# Mutations in a minibinder against Anopheles NATD1

The binder covered a patch of the Anopheles protein NATD1 made up of strands, loops and parts of helices, where aromatic side chains lay among acidic and basic ones.

Target sequence: MSCLLAARTIASRLSTNRRYGTAALAAAAVRNDPKREKFVIALGESDEAYLKYSENRTSNTISLEHTFVPDAGKGKGLGKQLAEAAFQYAIEKQLKVKLECDFTVKYFKDNESKYKAYVTE

Starting minibinder, 72 residues: QSGFFRRNRREFERLLRDFLRERSRRSMQRLLQLVFENSRSHRELKEALRYIRREARRRGLEHYYYDMVLNP

All structures, and all judgments of whether a mutation strengthened, weakened or preserved binding, were computed rather than measured. Each variant was made from the current lead, the best design up to that point, and compared with it.

1. Mutant V69L; predicted binding was greatly diminished. In the starting design, binder V69 in helix 4 rested against target D102. The leucine variant could not be placed reliably on the target, so its contacts were unknown. The longer side chain may have fitted poorly in the space valine occupied.

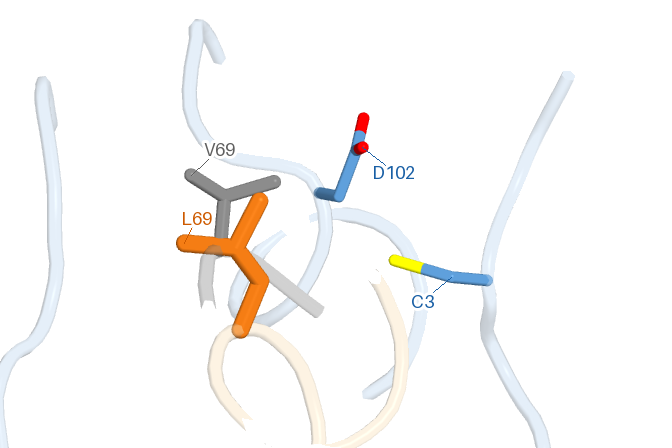
Binder mutation V69L, with the old side chain in gray, the new one in orange and target C3 and D102 in blue. Throughout, dashed lines are the polar contacts of just the one model drawn; the discussion ignores those that don't recur across predictions.

2. For N71E, the computed consequence was weaker binding. Binder N71, in the C-terminal loop, had hydrogen-bonded to target K106. Glutamate could in principle pair with that lysine, but the variant gave no dependable model of the complex, leaving the loss unexplained.

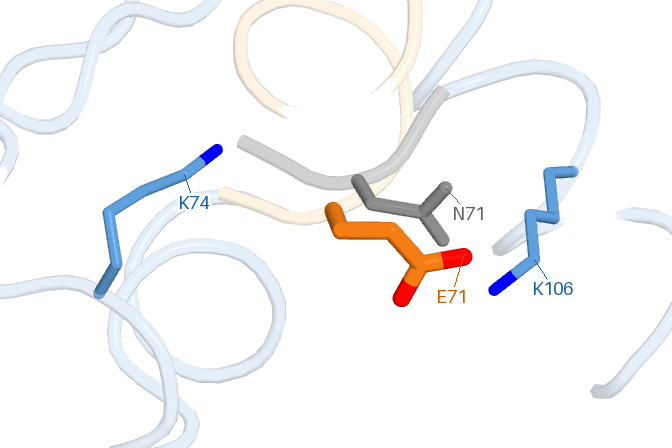
Binder mutation N71E with target K74 and K106.

3. The L70A variant was expected to bind far more weakly than the current lead. Binder L70, in helix 4, had packed against target D102 while its backbone hydrogen-bonded to target K106. The variant's placement was uncertain, but alanine was probably too short to supply the same packing.

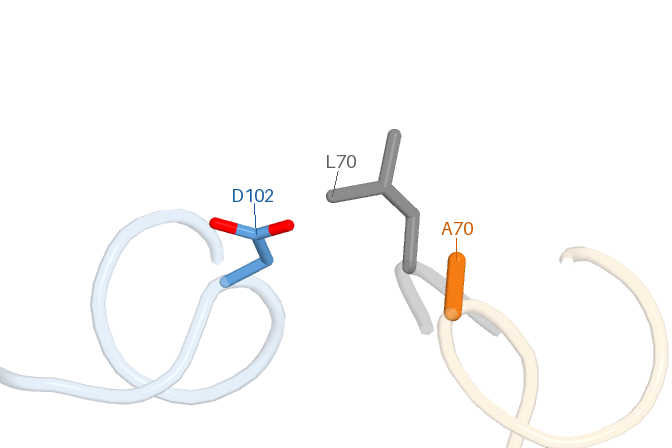
Binder mutation L70A with target D102.

4. With Q29K in place, predicted binding fell steeply. Binder Q29, in helix 2, had lain against target F68 and hydrogen-bonded to the backbone of target V69. No reliable bound structure emerged for the variant. A lysine side chain cannot accept a hydrogen bond as glutamine can, which may have mattered beside the target backbone.

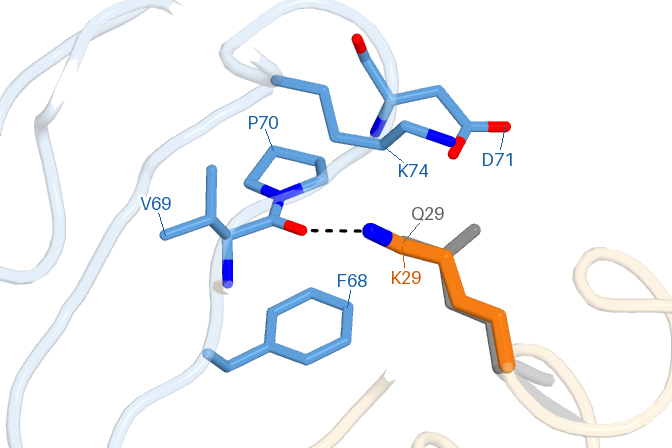
Binder mutation Q29K with target F68, V69, P70, D71 and K74.

5. Set against the current lead, Q33R was predicted to bind better. The old and new side chains in helix 2 both contacted target F68, and elsewhere the backbone of binder N71 gained a hydrogen bond to target K74. Arginine's flat, positively charged end may have suited both the aromatic ring and the nearby acid, target D47. Q33R was carried forward.

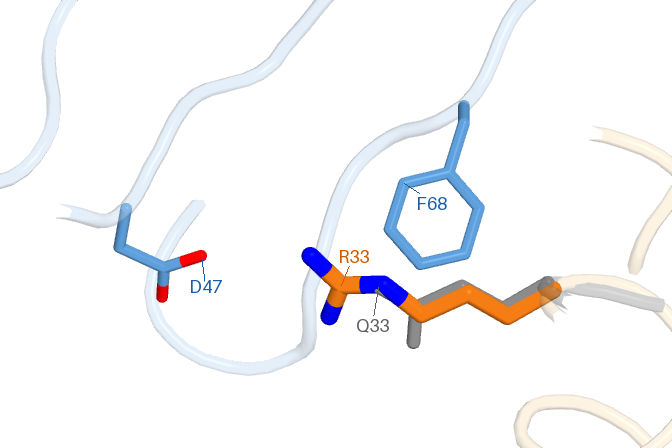
Binder mutation Q33R with target D47 and F68.

6. Mutant Q29E; modelled binding was enhanced. In the current lead, binder Q29 had touched target F68 and hydrogen-bonded to target D71 and the backbone of target V69. Glutamate kept the F68 contact, added packing against target P70 and bonded to the backbone of target D71. A carboxylate is a good acceptor for a backbone NH, which could explain why it fared so differently from lysine. The backbone of binder D67 also gained a hydrogen bond to target K74, and binder P72 met target G79. Q29E joined Q33R in the current lead.

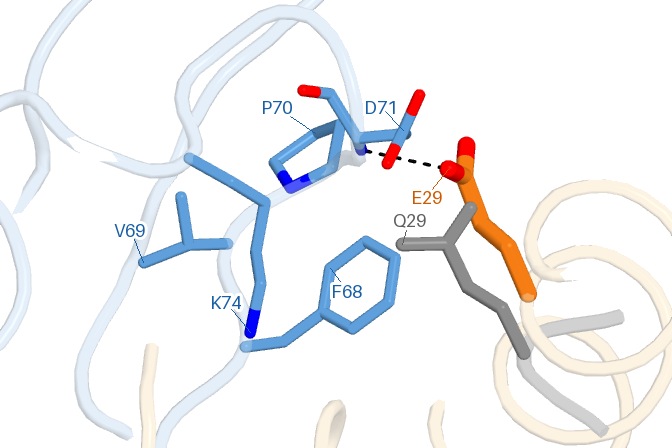
Binder mutation Q29E with target F68, V69, P70, D71 and K74.

7. For P72Y, the predicted consequence was much weaker binding. The binder's terminal proline had nestled against target T67, V69, G79 and F103. Tyrosine contacted target T67, F68, V69 and F103 and formed hydrogen bonds with the target backbone at T67, L78 and G79, while the backbone of binder M68 bonded to target K74. However, binder L70 and N71 lost their hydrogen bonds to target K106, and N71 also lost its bond to target K74. The larger, less constrained residue may have made its contacts at the expense of the rest of the tail.

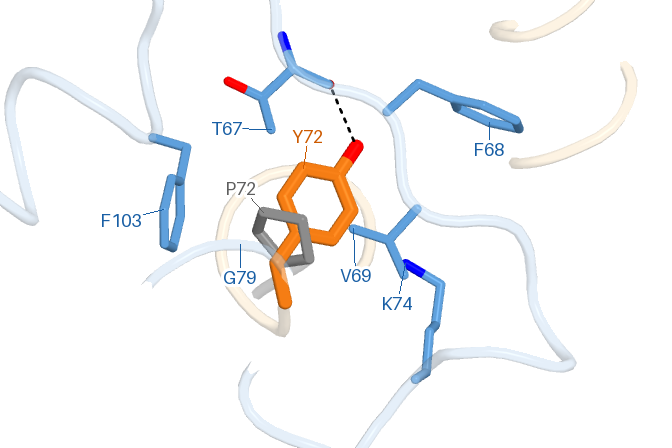
Binder mutation P72Y with target T67, F68, V69, K74, G79 and F103.

8. The M68V variant was expected to bind much less tightly than the current lead. Binder M68, in helix 4, had only grazed target F68, V69 and K74, and valine made no consistent contact. In helix 2, binder E29 gained a salt bridge to target K74 but left target F68 and P70, and binder R25 lost its bridge to target D71. A short, beta-branched residue, less suited to a helix, may have shifted how the whole binder sat.

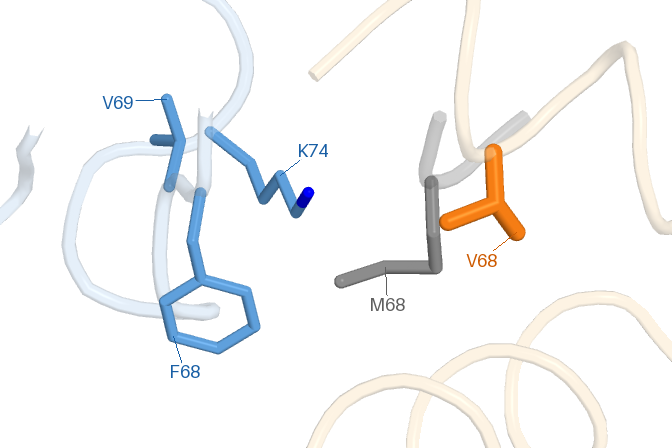
Binder mutation M68V with target F68, V69 and K74.

9. With R33E in place, computed binding dropped sharply. In the current lead, binder R33 formed a salt bridge with target D47 as well as lying against target F68. The variant's position on the target was uncertain, but reversing the charge would plausibly have turned attraction to D47 into repulsion.

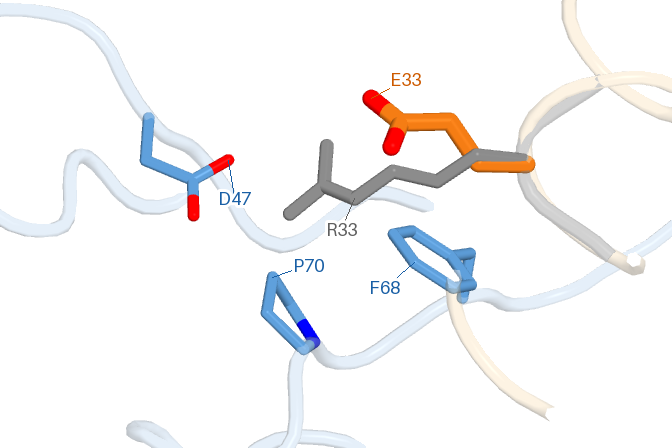
Binder mutation R33E, laid onto the earlier design's pose, with target D47, F68 and P70.

10. Tried again in the current lead, L70A was predicted to bind far worse. Leucine's packing against target D102 and backbone hydrogen bond to target K106 gave way to glancing contact with target D102, F103 and K106. Binder P72 also left target G79. This supported the inference that position 70 needed more bulk than alanine to seat the end of helix 4.

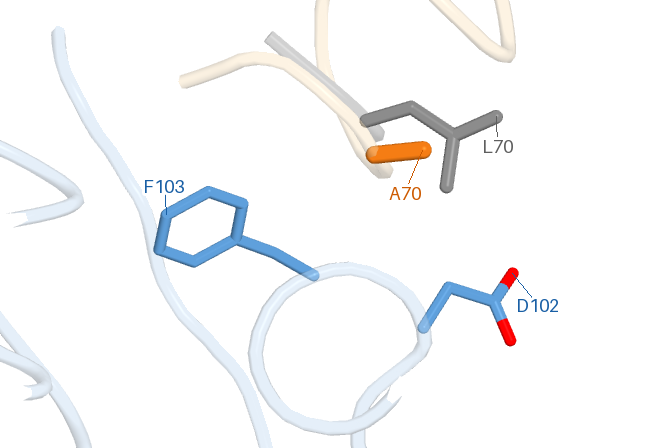
Binder mutation L70A with target D102 and F103.

11. Mutant N71Y; predicted binding was diminished. Binder N71 had hydrogen-bonded to target K106 and, through its backbone, to target K74, whereas tyrosine merely leaned on K106. The backbone bonds from binder D67 to target K74 and from binder L70 to target K106 also disappeared, as did the contact of binder P72 with target G79. The bulky ring appeared to disturb the tail as a whole.

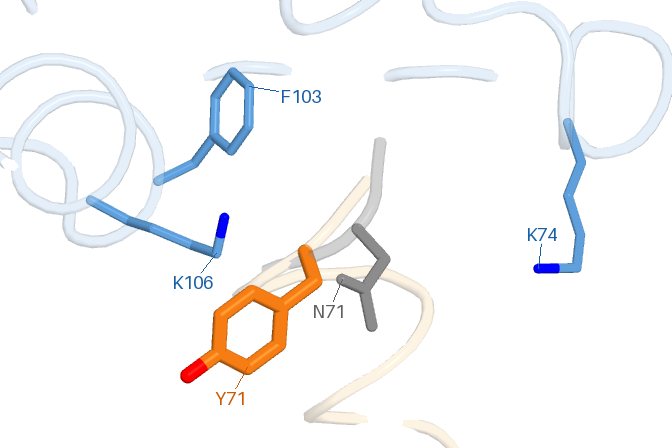
Binder mutation N71Y with target K74, F103 and K106.

12. For R33K, the modelled consequence was weaker binding. Lysine kept the contact with target F68 but lost arginine's salt bridge to target D47. Positive charge alone seemed insufficient at this helix 2 position, perhaps because bridging to the acid while covering the ring required arginine's longer reach and broader end.

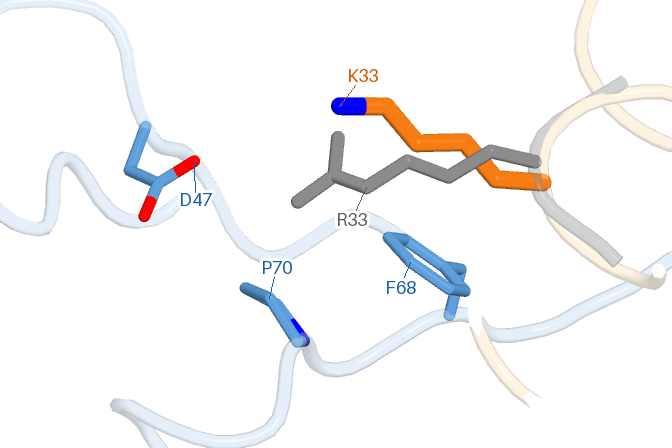
Binder mutation R33K with target D47, F68 and P70.

13. The R25N variant was expected to bind more tightly than the current lead. In helix 2, arginine's salt bridge to target D71 became a hydrogen bond from asparagine, and binder D67 gained a salt bridge to target K74. Binder R25 had been close to that lysine in the starting design, so removing its positive charge may have eased repulsion while keeping a polar partner for target D71. R25N was carried forward.

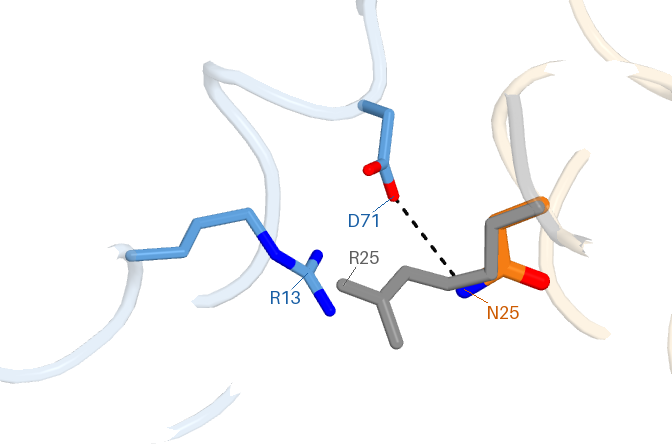
Binder mutation R25N, with the old binder laid onto the new pose, and target R13 and D71.

14. With R33K placed in the lead that now carried N25, predicted binding fell a long way. The salt bridge to target D47 was lost again, and this time lysine only brushed target F68. Binder D67 also lost its bridge to target K74. These further losses may explain why the same mutation cost more in this background.

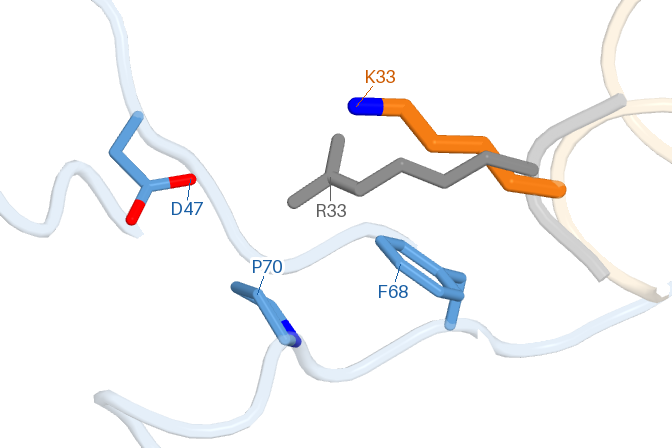
Binder mutation R33K with target D47, F68 and P70.

15. Compared with the current lead, N71S was computed to bind worse. Serine kept the backbone hydrogen bond to target K74 but not asparagine's bond to target K106. The backbone of binder M68 gained a bond to target K74, while binder D67 lost its salt bridge there and binder L70 its backbone bond to target K106. With glutamate and tyrosine also disfavored, asparagine's size and neutral amide seemed the best match for this loop.

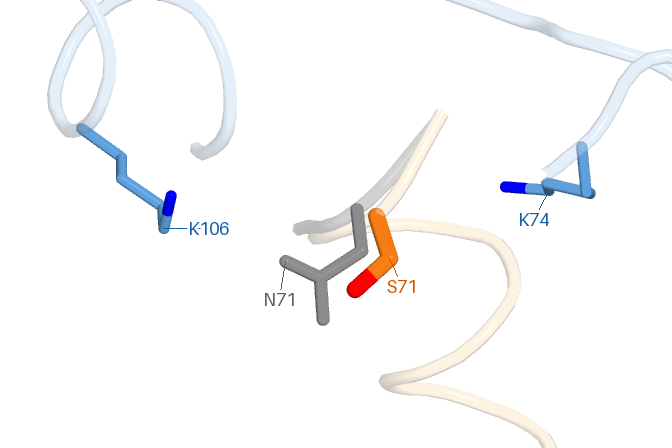
Binder mutation N71S with target K74 and K106.

16. Mutant L45K; predicted binding was enhanced. Binder L45, in helix 3, had rested against target H66, whereas lysine hydrogen-bonded to the backbones of target E65 and E100. Its flexible chain and charged amine probably suited the backbone carbonyls in this acidic region. The gain came even though binder H42 left target E65 and binder L70 and N71 lost their hydrogen bonds to target K106. L45K was kept in the current lead.

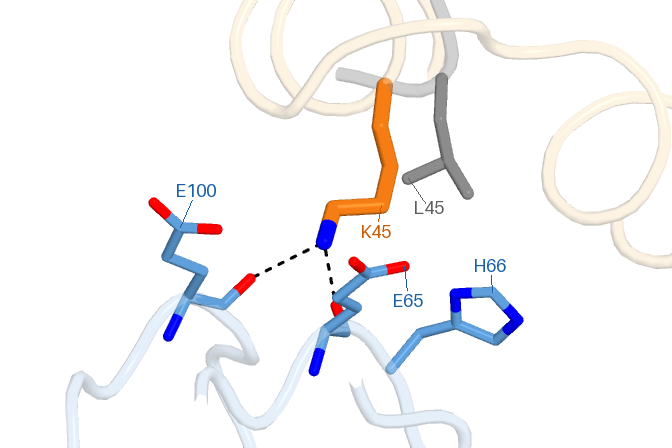
Binder mutation L45K with target E65, H66 and E100.

17. For K45Y, the computed consequence was much weaker binding. Tyrosine gave up the bonds to the backbones of target E65 and E100 and lay against target H66, as leucine had. Binder L70 and N71 regained their bonds to target K106, and binder P72 returned to target G79. These contacts apparently could not make up for losing the amine at position 45.

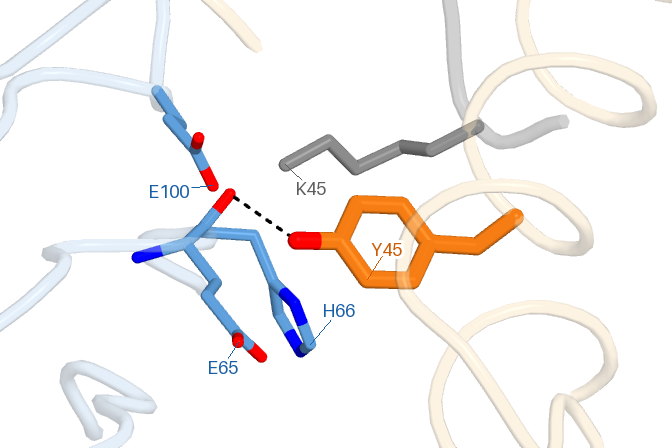
Binder mutation K45Y with target E65, H66 and E100.

18. The L70F variant was expected to bind more weakly than the current lead. Phenylalanine contacted target D102, just as leucine had. Binder V69 gained contact with target D102 and binder N71 a hydrogen bond to target K106, while binder H42 lost its bond to the backbone of target E100. The contacts did not clearly explain the result, though the larger ring may have nudged the binder out of position.

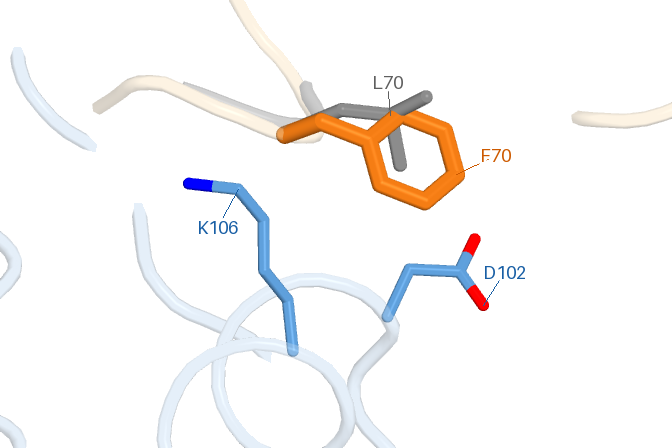
Binder mutation L70F with target D102 and K106.

The best design overall was variant 16, carrying R25N, Q29E, Q33R and L45K. It was predicted to bind far better than the starting design, and its interface was modelled with confidence.

Final sequence: QSGFFRRNRREFERLLRDFLRERSNRSMERLLRLVFENSRSHREKKEALRYIRREARRRGLEHYYYDMVLNP

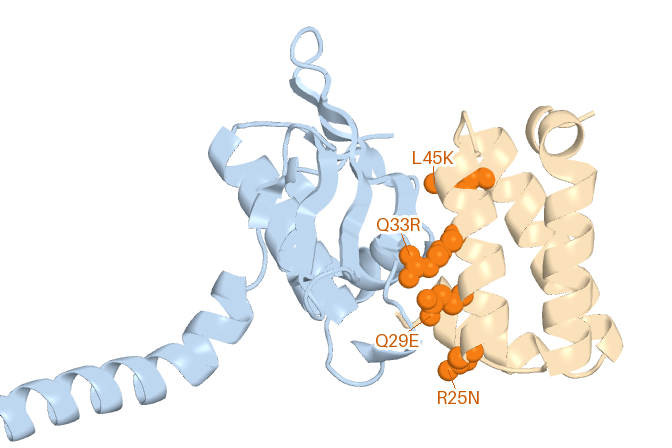
The whole final complex, with the target in pale blue, the binder in pale orange and the side chains that differ from the start as orange spheres.

The predictions favored a binder that covered target F68 and placed well-matched polar groups around it. In helix 2, binder E29, L32, R33 and F36 shared that ring. Position 33 did best as arginine, which also reached target D47, position 29 as glutamate bonded to the backbone of target D71, and position 25 as a neutral asparagine bonded to the same aspartate. In helix 3, lysine at position 45 was preferred for reaching the backbones of target E65 and E100, alongside binder H42 at target E100.

At the binder's C-terminal end, the predictions favored keeping M68, V69, L70, N71 and P72, since every substitution tried there fared worse. Leucine suited target D102 better than a smaller or an aromatic residue, and proline fitted against target T67, V69 and F103. Hydrogen bonds to target K106 appeared dispensable, as the best design lacked them. The predictions argued against lysine at binder position 29, glutamate or lysine at 33, and aromatic replacements at 45 and 70 to 72, even where a ring made new contacts of its own.